Researcher: The target is the PTS transporter subunit EIIB from Pseudostreptobacillus hongkongensis.

Target sequence: MAMFMSDEARALLIYEGIGKKENVDSLENCSTRIRVGVNNLDIINRNLLLEAGAKDIVIVGEDGVQIVMGNKTVPVMEELKKIMK

Starting nanobody, numbered sequentially: QVQLVESGGGLVQAGGSLRLSCAASRRDDNTRIMAWFRQAPGKEREFVAKIKVKTGRTTYGDSVKGRFTISRDKGKNTVYLQMDSLKPEDTAVYYCAANVMVYIGGGVEFTYYWGQGTQVTVSS

This is the structural model for those sequences.
């Protein structure tokens, strides 16, 4: 049986993995990365981000997380913004 | 919509100090970050400092670390930039900014609102 993950399912994993709305101060993207400003880096769950399909997870400074998603970046980001409402 | 008004700019000799203020027109519970940026003639806008509203954590641009301090009134409507040991290269228009979480089309966006700017001129 072949399985695939929807953009919404990926976004839910990312939402949990970045610590939900309470931990997010900013959210933006380029063509290949979701860029998150967070209050607390210690609660980032890397395993959930990898499960969501992150190709890499880059910590920037004291409060930045870049989630490398490649061509899934834009559609997953659109779903993530809806989840954060 | 948040409106931001800067004050405290002016002319100062190198080595001197200035304190900039930024008043928000009203409290906005969705404001996540308050920040200062600057733009010198012929250059791109440069990040100076930010403060996270929830935690109070501060971050500084490399060119101002150790000389500038961002702080915030606990009443939550005013942010300050204390500028010490000023240099001629600090000459710029300084802008207050707020990053605010807003709802658009059933989702969220994080949007910067900008003040009009205040001129700081540092002479030798």

Modeller: None of these binders has been made or tested, and every structure and binding effect is a prediction.

Researcher: What do K54I and T55I do together in the binder's CDR2?

Modeller: Predicted binding is improved, and this variant becomes the reference. K54 hydrogen-bonds to the backbone of target E22, whereas I54 only grazes E22, D25 and N39. I55 rests against target N39, as threonine does. Binder K52, R57 and N99 gain hydrogen bonds to the target backbone at V38, N39 and D25, respectively. The binder may settle more snugly, but this pair alone cannot show which substitution helps.

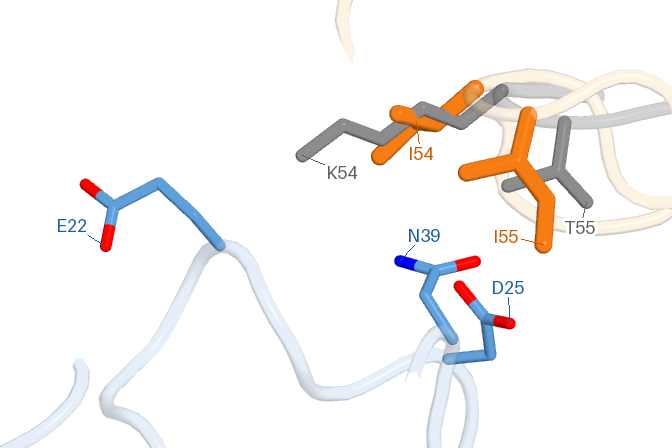
K54I and T55I near target E22, D25 and N39, with old side chains gray, new ones orange and target residues blue. In every panel, a dashed line is a polar contact in that particular model; only those that persist from model to model count as bonds in the text.

Researcher: What about R32Y in CDR1?

Modeller: Predicted affinity falls sharply. R32 lies against target D25, and with tyrosine the binder has no reliable placement. A flexible, positive side chain probably suits this acidic spot better than a rigid, neutral ring.

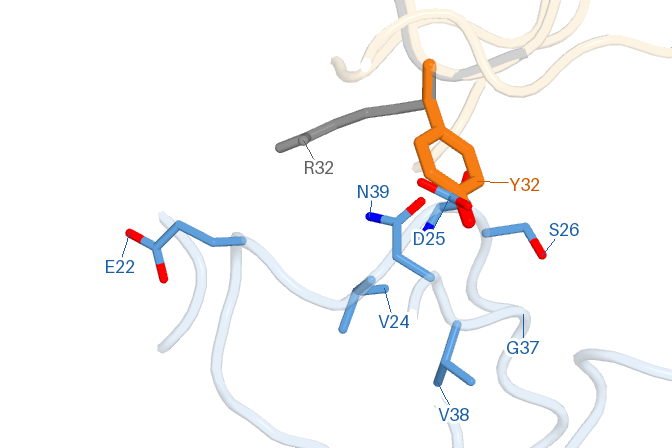
R32Y, overlaid on the reference pose, near target E22, V24 and D25.

Researcher: And T59H in CDR2?

Modeller: Predicted binding is essentially unchanged. T59 has no consistent partner, while histidine reaches target E62 with a hydrogen bond. Binder N99 loses its bond to the D25 backbone, so gain and loss may cancel. We keep T59.

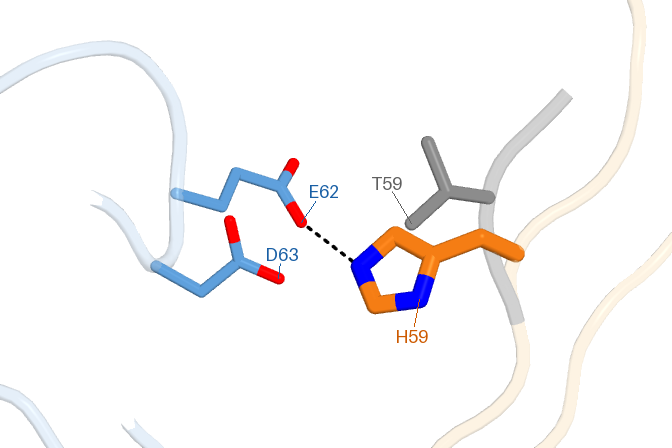
T59H with target E62 and D63.

Researcher: How does G107E in CDR3 fare?

Modeller: It comes out about level in the prediction. Glycine skims target K81, K82 and K85, and glutamate settles against the first two, on a helix. Binder R32 gains a hydrogen bond to the K21 backbone, but N99 loses its bond, E109 slips off K81 and F110 off M84. Contacts seem to be traded, and G107 stays.

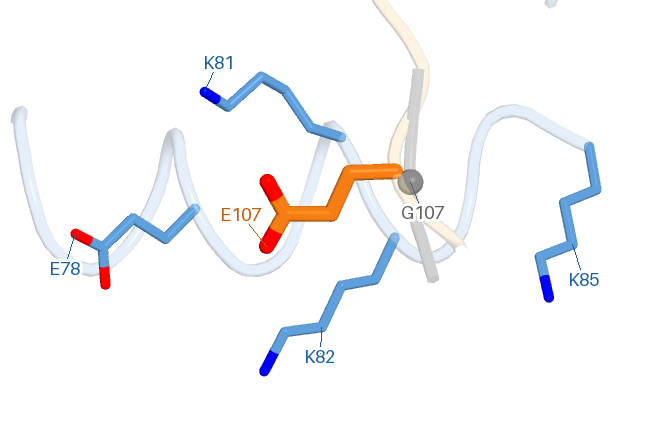
G107E among target E78, K81, K82 and K85.

Researcher: What happens with F110V, also in CDR3?

Modeller: The variant is predicted to bind worse. Phenylalanine spreads over target V24, the strand residues D25, S26 and L27, and helical M84. Valine reaches only S26, and binder M101 also loses target K21. Although still hydrophobic, valine appears too small to cover this patch.

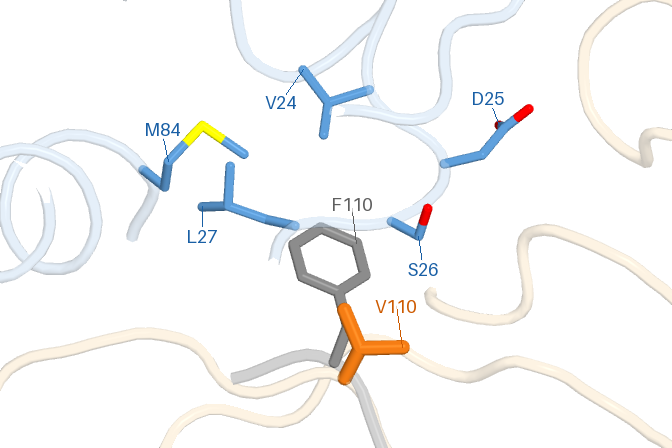
F110V beside target V24, D25, S26, L27 and M84.

Researcher: And the opposite exchange at a nearby position, V108F?

Modeller: It comes out far behind in the prediction. V108 nestles against target K81, M84 and K85, and its backbone hydrogen-bonds to that of K81. With phenylalanine, no dependable binding pose emerges. I infer that the ring is too bulky where the two backbones approach so closely.

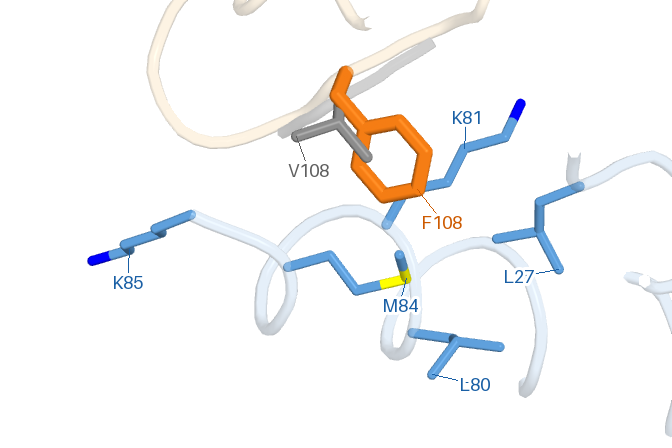
V108F with target L27, K81, M84 and K85.

Researcher: What does reversing a CDR2 charge with R57E do?

Modeller: Predicted affinity hardly moves. Arginine's hydrogen bond to the target N39 backbone disappears, and glutamate sits near the similarly charged E62. Both look unfavorable, so the contacts don't explain the tolerance. The reference retains R57.

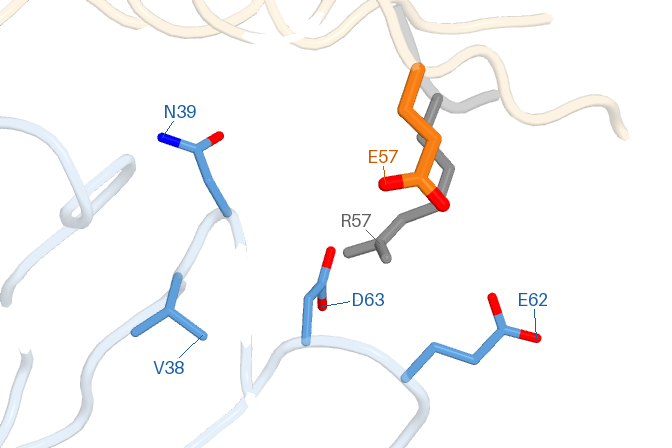
R57E near target V38, N39, E62 and D63.

Researcher: How about I54Y in CDR2 with G106R in CDR3?

Modeller: Predicted binding is reduced. Tyrosine only brushes target E22 and N39, losing isoleucine's faint contact with D25. G106 lies lightly by target K82 and K85, and arginine brings a positive charge close to K82. Binder G105 gains a backbone hydrogen bond to K85, while N99 loses its bond to D25. Repulsion is plausible, but the tyrosine could also be responsible.

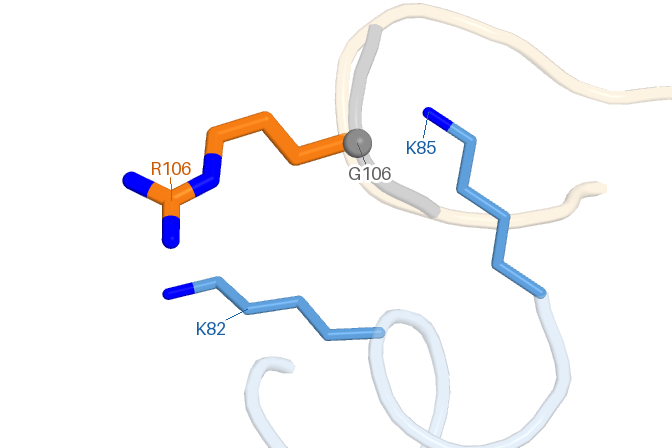
G106R next to target K82 and K85.

Researcher: What is the effect of K50N in CDR2?

Modeller: The variant is predicted to bind about as well as the reference. Lysine forms a salt bridge with target D63, whereas asparagine finds no lasting partner, and the N99 hydrogen bond goes too. That bridge seems dispensable, perhaps because binder K52 also pairs with D63. K50 stays.

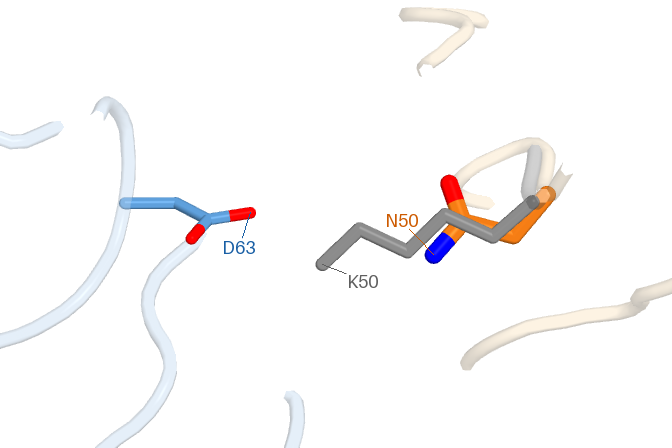
K50N with target D63.

Researcher: And G107R together with V108D?

Modeller: Predicted affinity falls steeply. The reference has glycine grazing the target's K81, K82 and K85 and valine tucked against M84, but this variant has no trustworthy pose. Arginine could repel the lysines, and aspartate would put a charge where a compact hydrophobic group fits. Either or both could be responsible.

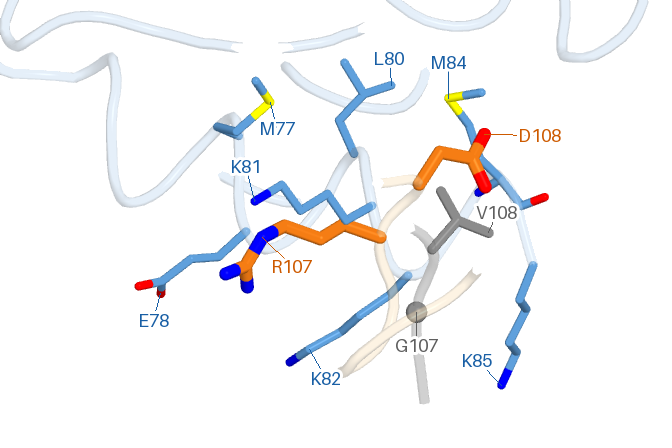
G107R and V108D, overlaid on the reference pose, near target K81, K82, M84 and K85.

Researcher: What about M101E in CDR3?

Modeller: It comes out behind in the prediction. Methionine leans on target K21, and with glutamate the binder's placement becomes uncertain. A nearby lysine doesn't guarantee a useful salt bridge: methionine may be using the hydrocarbon part of K21, which a carboxylate would suit poorly.

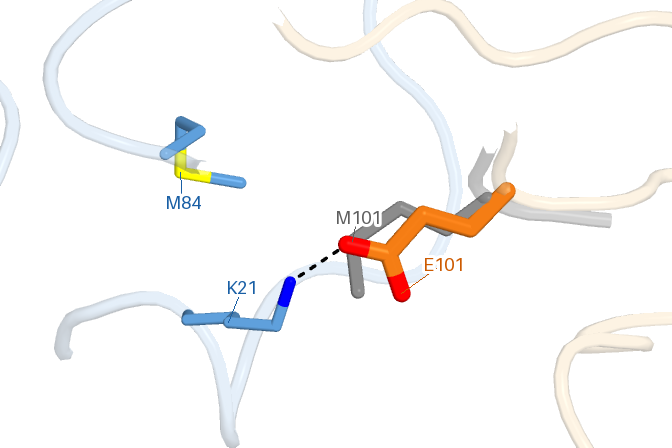
M101E near target K21 and M84.

Researcher: How do N99R and Y103T, both in CDR3, compare with the reference?

Modeller: Predicted affinity rises, and both are carried into the new reference. Position 99 exchanges its hydrogen bond to the target D25 backbone for contact with S26. Threonine at 103 makes lighter contact with target K85 than tyrosine does. Binder R32 gains a hydrogen bond to the K21 backbone, while I33 eases off D25. Extra positive charge near D25 may help, though the two substitutions' effects can't be separated.

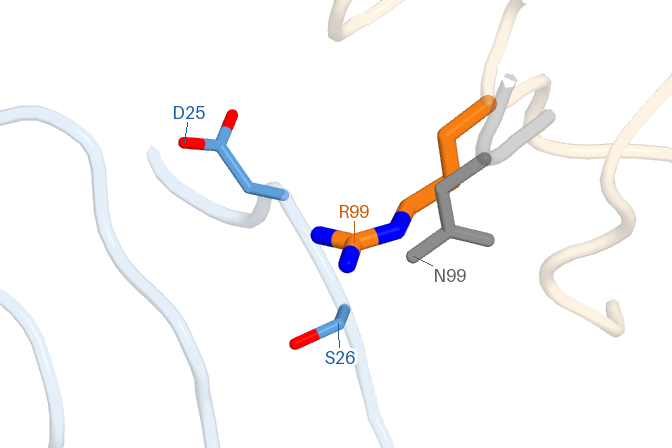
N99R beside target D25 and S26.

Researcher: And Y112I, toward the end of CDR3?

Modeller: This variant is predicted to bind better and takes over as the reference. Neither tyrosine nor isoleucine touches the target consistently, so contacts don't account for the gain. An indirect effect on the loop's shape is possible.

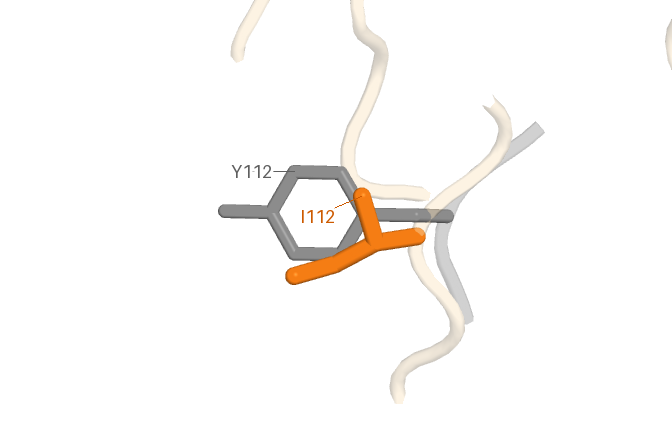
Y112I, with no target residue close enough to be drawn.

Researcher: What do T103L and G106L give?

Modeller: Predicted binding stays much the same. Leucine at 103 lies against target K85, as threonine does in this reference. L106 adds contact with K82 and a backbone hydrogen bond to K85, but binder V108 no longer rests on K81. The larger side chains seem to redistribute contact, and neither is kept.

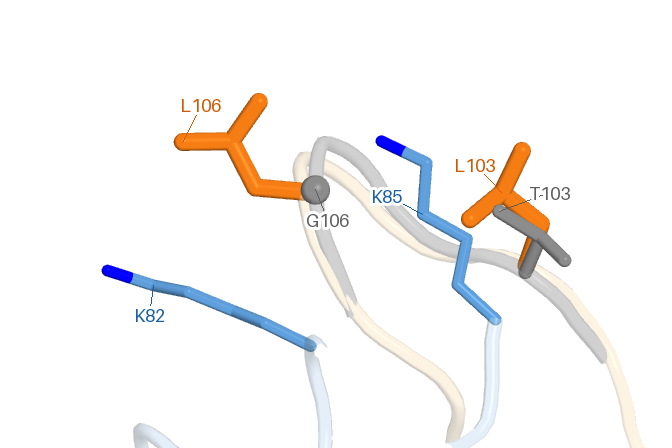
T103L and G106L with target K82 and K85.

Researcher: What if I55T restores the original CDR2 residue?

Modeller: It is predicted to bind worse. Both residues sit against target N39, so the difference may lie in isoleucine's larger nonpolar surface. This isolates a benefit of I55 in the current reference and suggests that it contributes to the earlier gain with K54I. I55 stays.

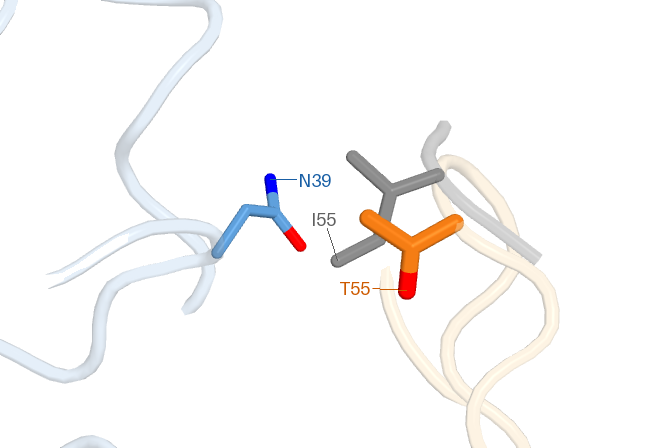
I55T against target N39.

Researcher: And K52D, in the same loop?

Modeller: Predicted binding is greatly reduced. K52 forms salt bridges with both target D25 and D63 and hydrogen-bonds to the V38 backbone. With aspartate, the complex has no convincing arrangement. A short, negative side chain probably loses all these interactions and repels the two acids.

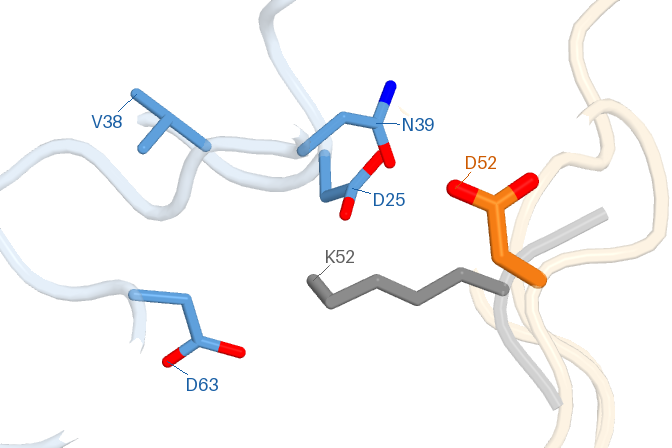
K52D, overlaid on the reference pose, among target D25, V38, N39 and D63.

Researcher: How does T103V with G106S fare?

Modeller: It comes out roughly even in the prediction. Valine keeps threonine's contact with target K85, and serine, much like glycine, just skims K82 and K85. As with the leucine pair, these positions appear tolerant of uncharged replacements. The reference stands.

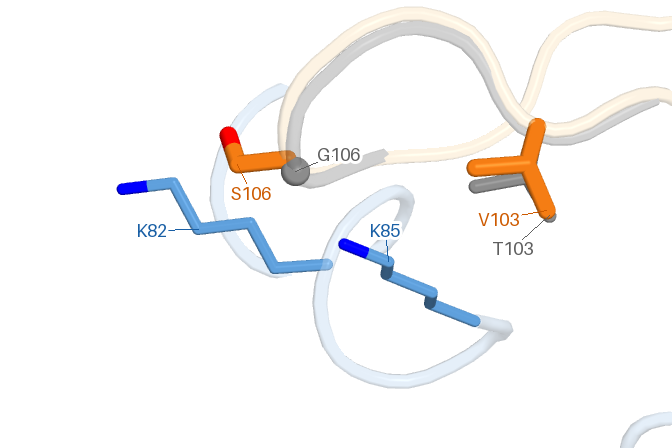
T103V and G106S near target K82 and K85.

Researcher: What about R32M and I33F in CDR1?

Modeller: The pair is predicted to bind far worse. In the reference, R32 hydrogen-bonds to the backbone of target K21 and V24, and both R32 and I33 lie against D25. The variant cannot be placed with confidence. Methionine lacks arginine's charge and side-chain hydrogen-bond donors, so the result fits R32Y, although crowding by F33 may contribute.

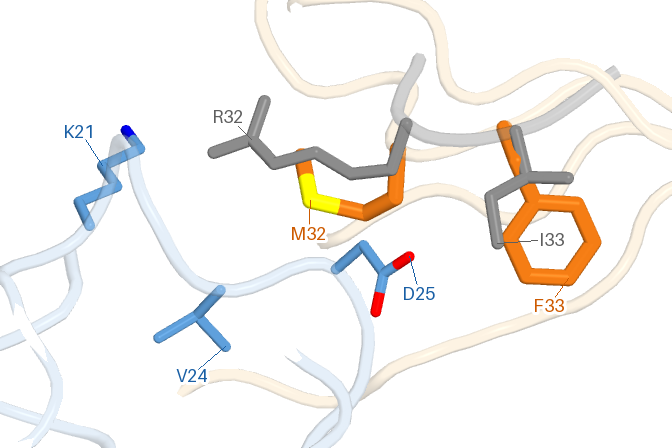
R32M and I33F near target K21, V24 and D25.

Researcher: Where does that leave the design?

Modeller: The best design carries K54I, T55I, N99R, Y103T and Y112I. It is predicted to bind far better than the starting nanobody, with moderate confidence in the modelled interface.

Its sequence is: QVQLVESGGGLVQAGGSLRLSCAASRRDDNTRIMAWFRQAPGKEREFVAKIKVIIGRTTYGDSVKGRFTISRDKGKNTVYLQMDSLKPEDTAVYYCAARVMVTIGGGVEFTIYWGQGTQVTVSS

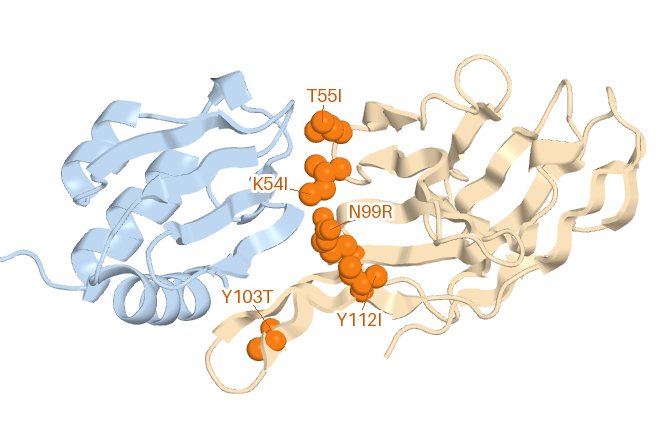
The final complex, with the target pale blue, the binder pale orange and side chains that differ from the start as orange spheres.

Researcher: What does this target want from a binder?

Modeller: The predictions favor long, positive side chains around the target's acidic D25: binder K52, which also reaches D63, and R32, which also bonds to the target backbone. The charges at binder 50 and 57 matter less.

They also favor hydrophobic side chains of the appropriate size: large aromatic F110 across target V24 to L27 and M84, compact V108 against K81 and M84, M101 on K21 and I55 on N39. I112 helps without an evident contact, while I54, R99 and T103 are supported only as members of pairs.

The predictions argue against an acid at binder 52 or 101, replacing R32, shrinking F110, or putting a bulky ring at 108. An acid at 108 and arginine at 106 or 107, near the target's lysines, are also suspect, though each appears only alongside another substitution.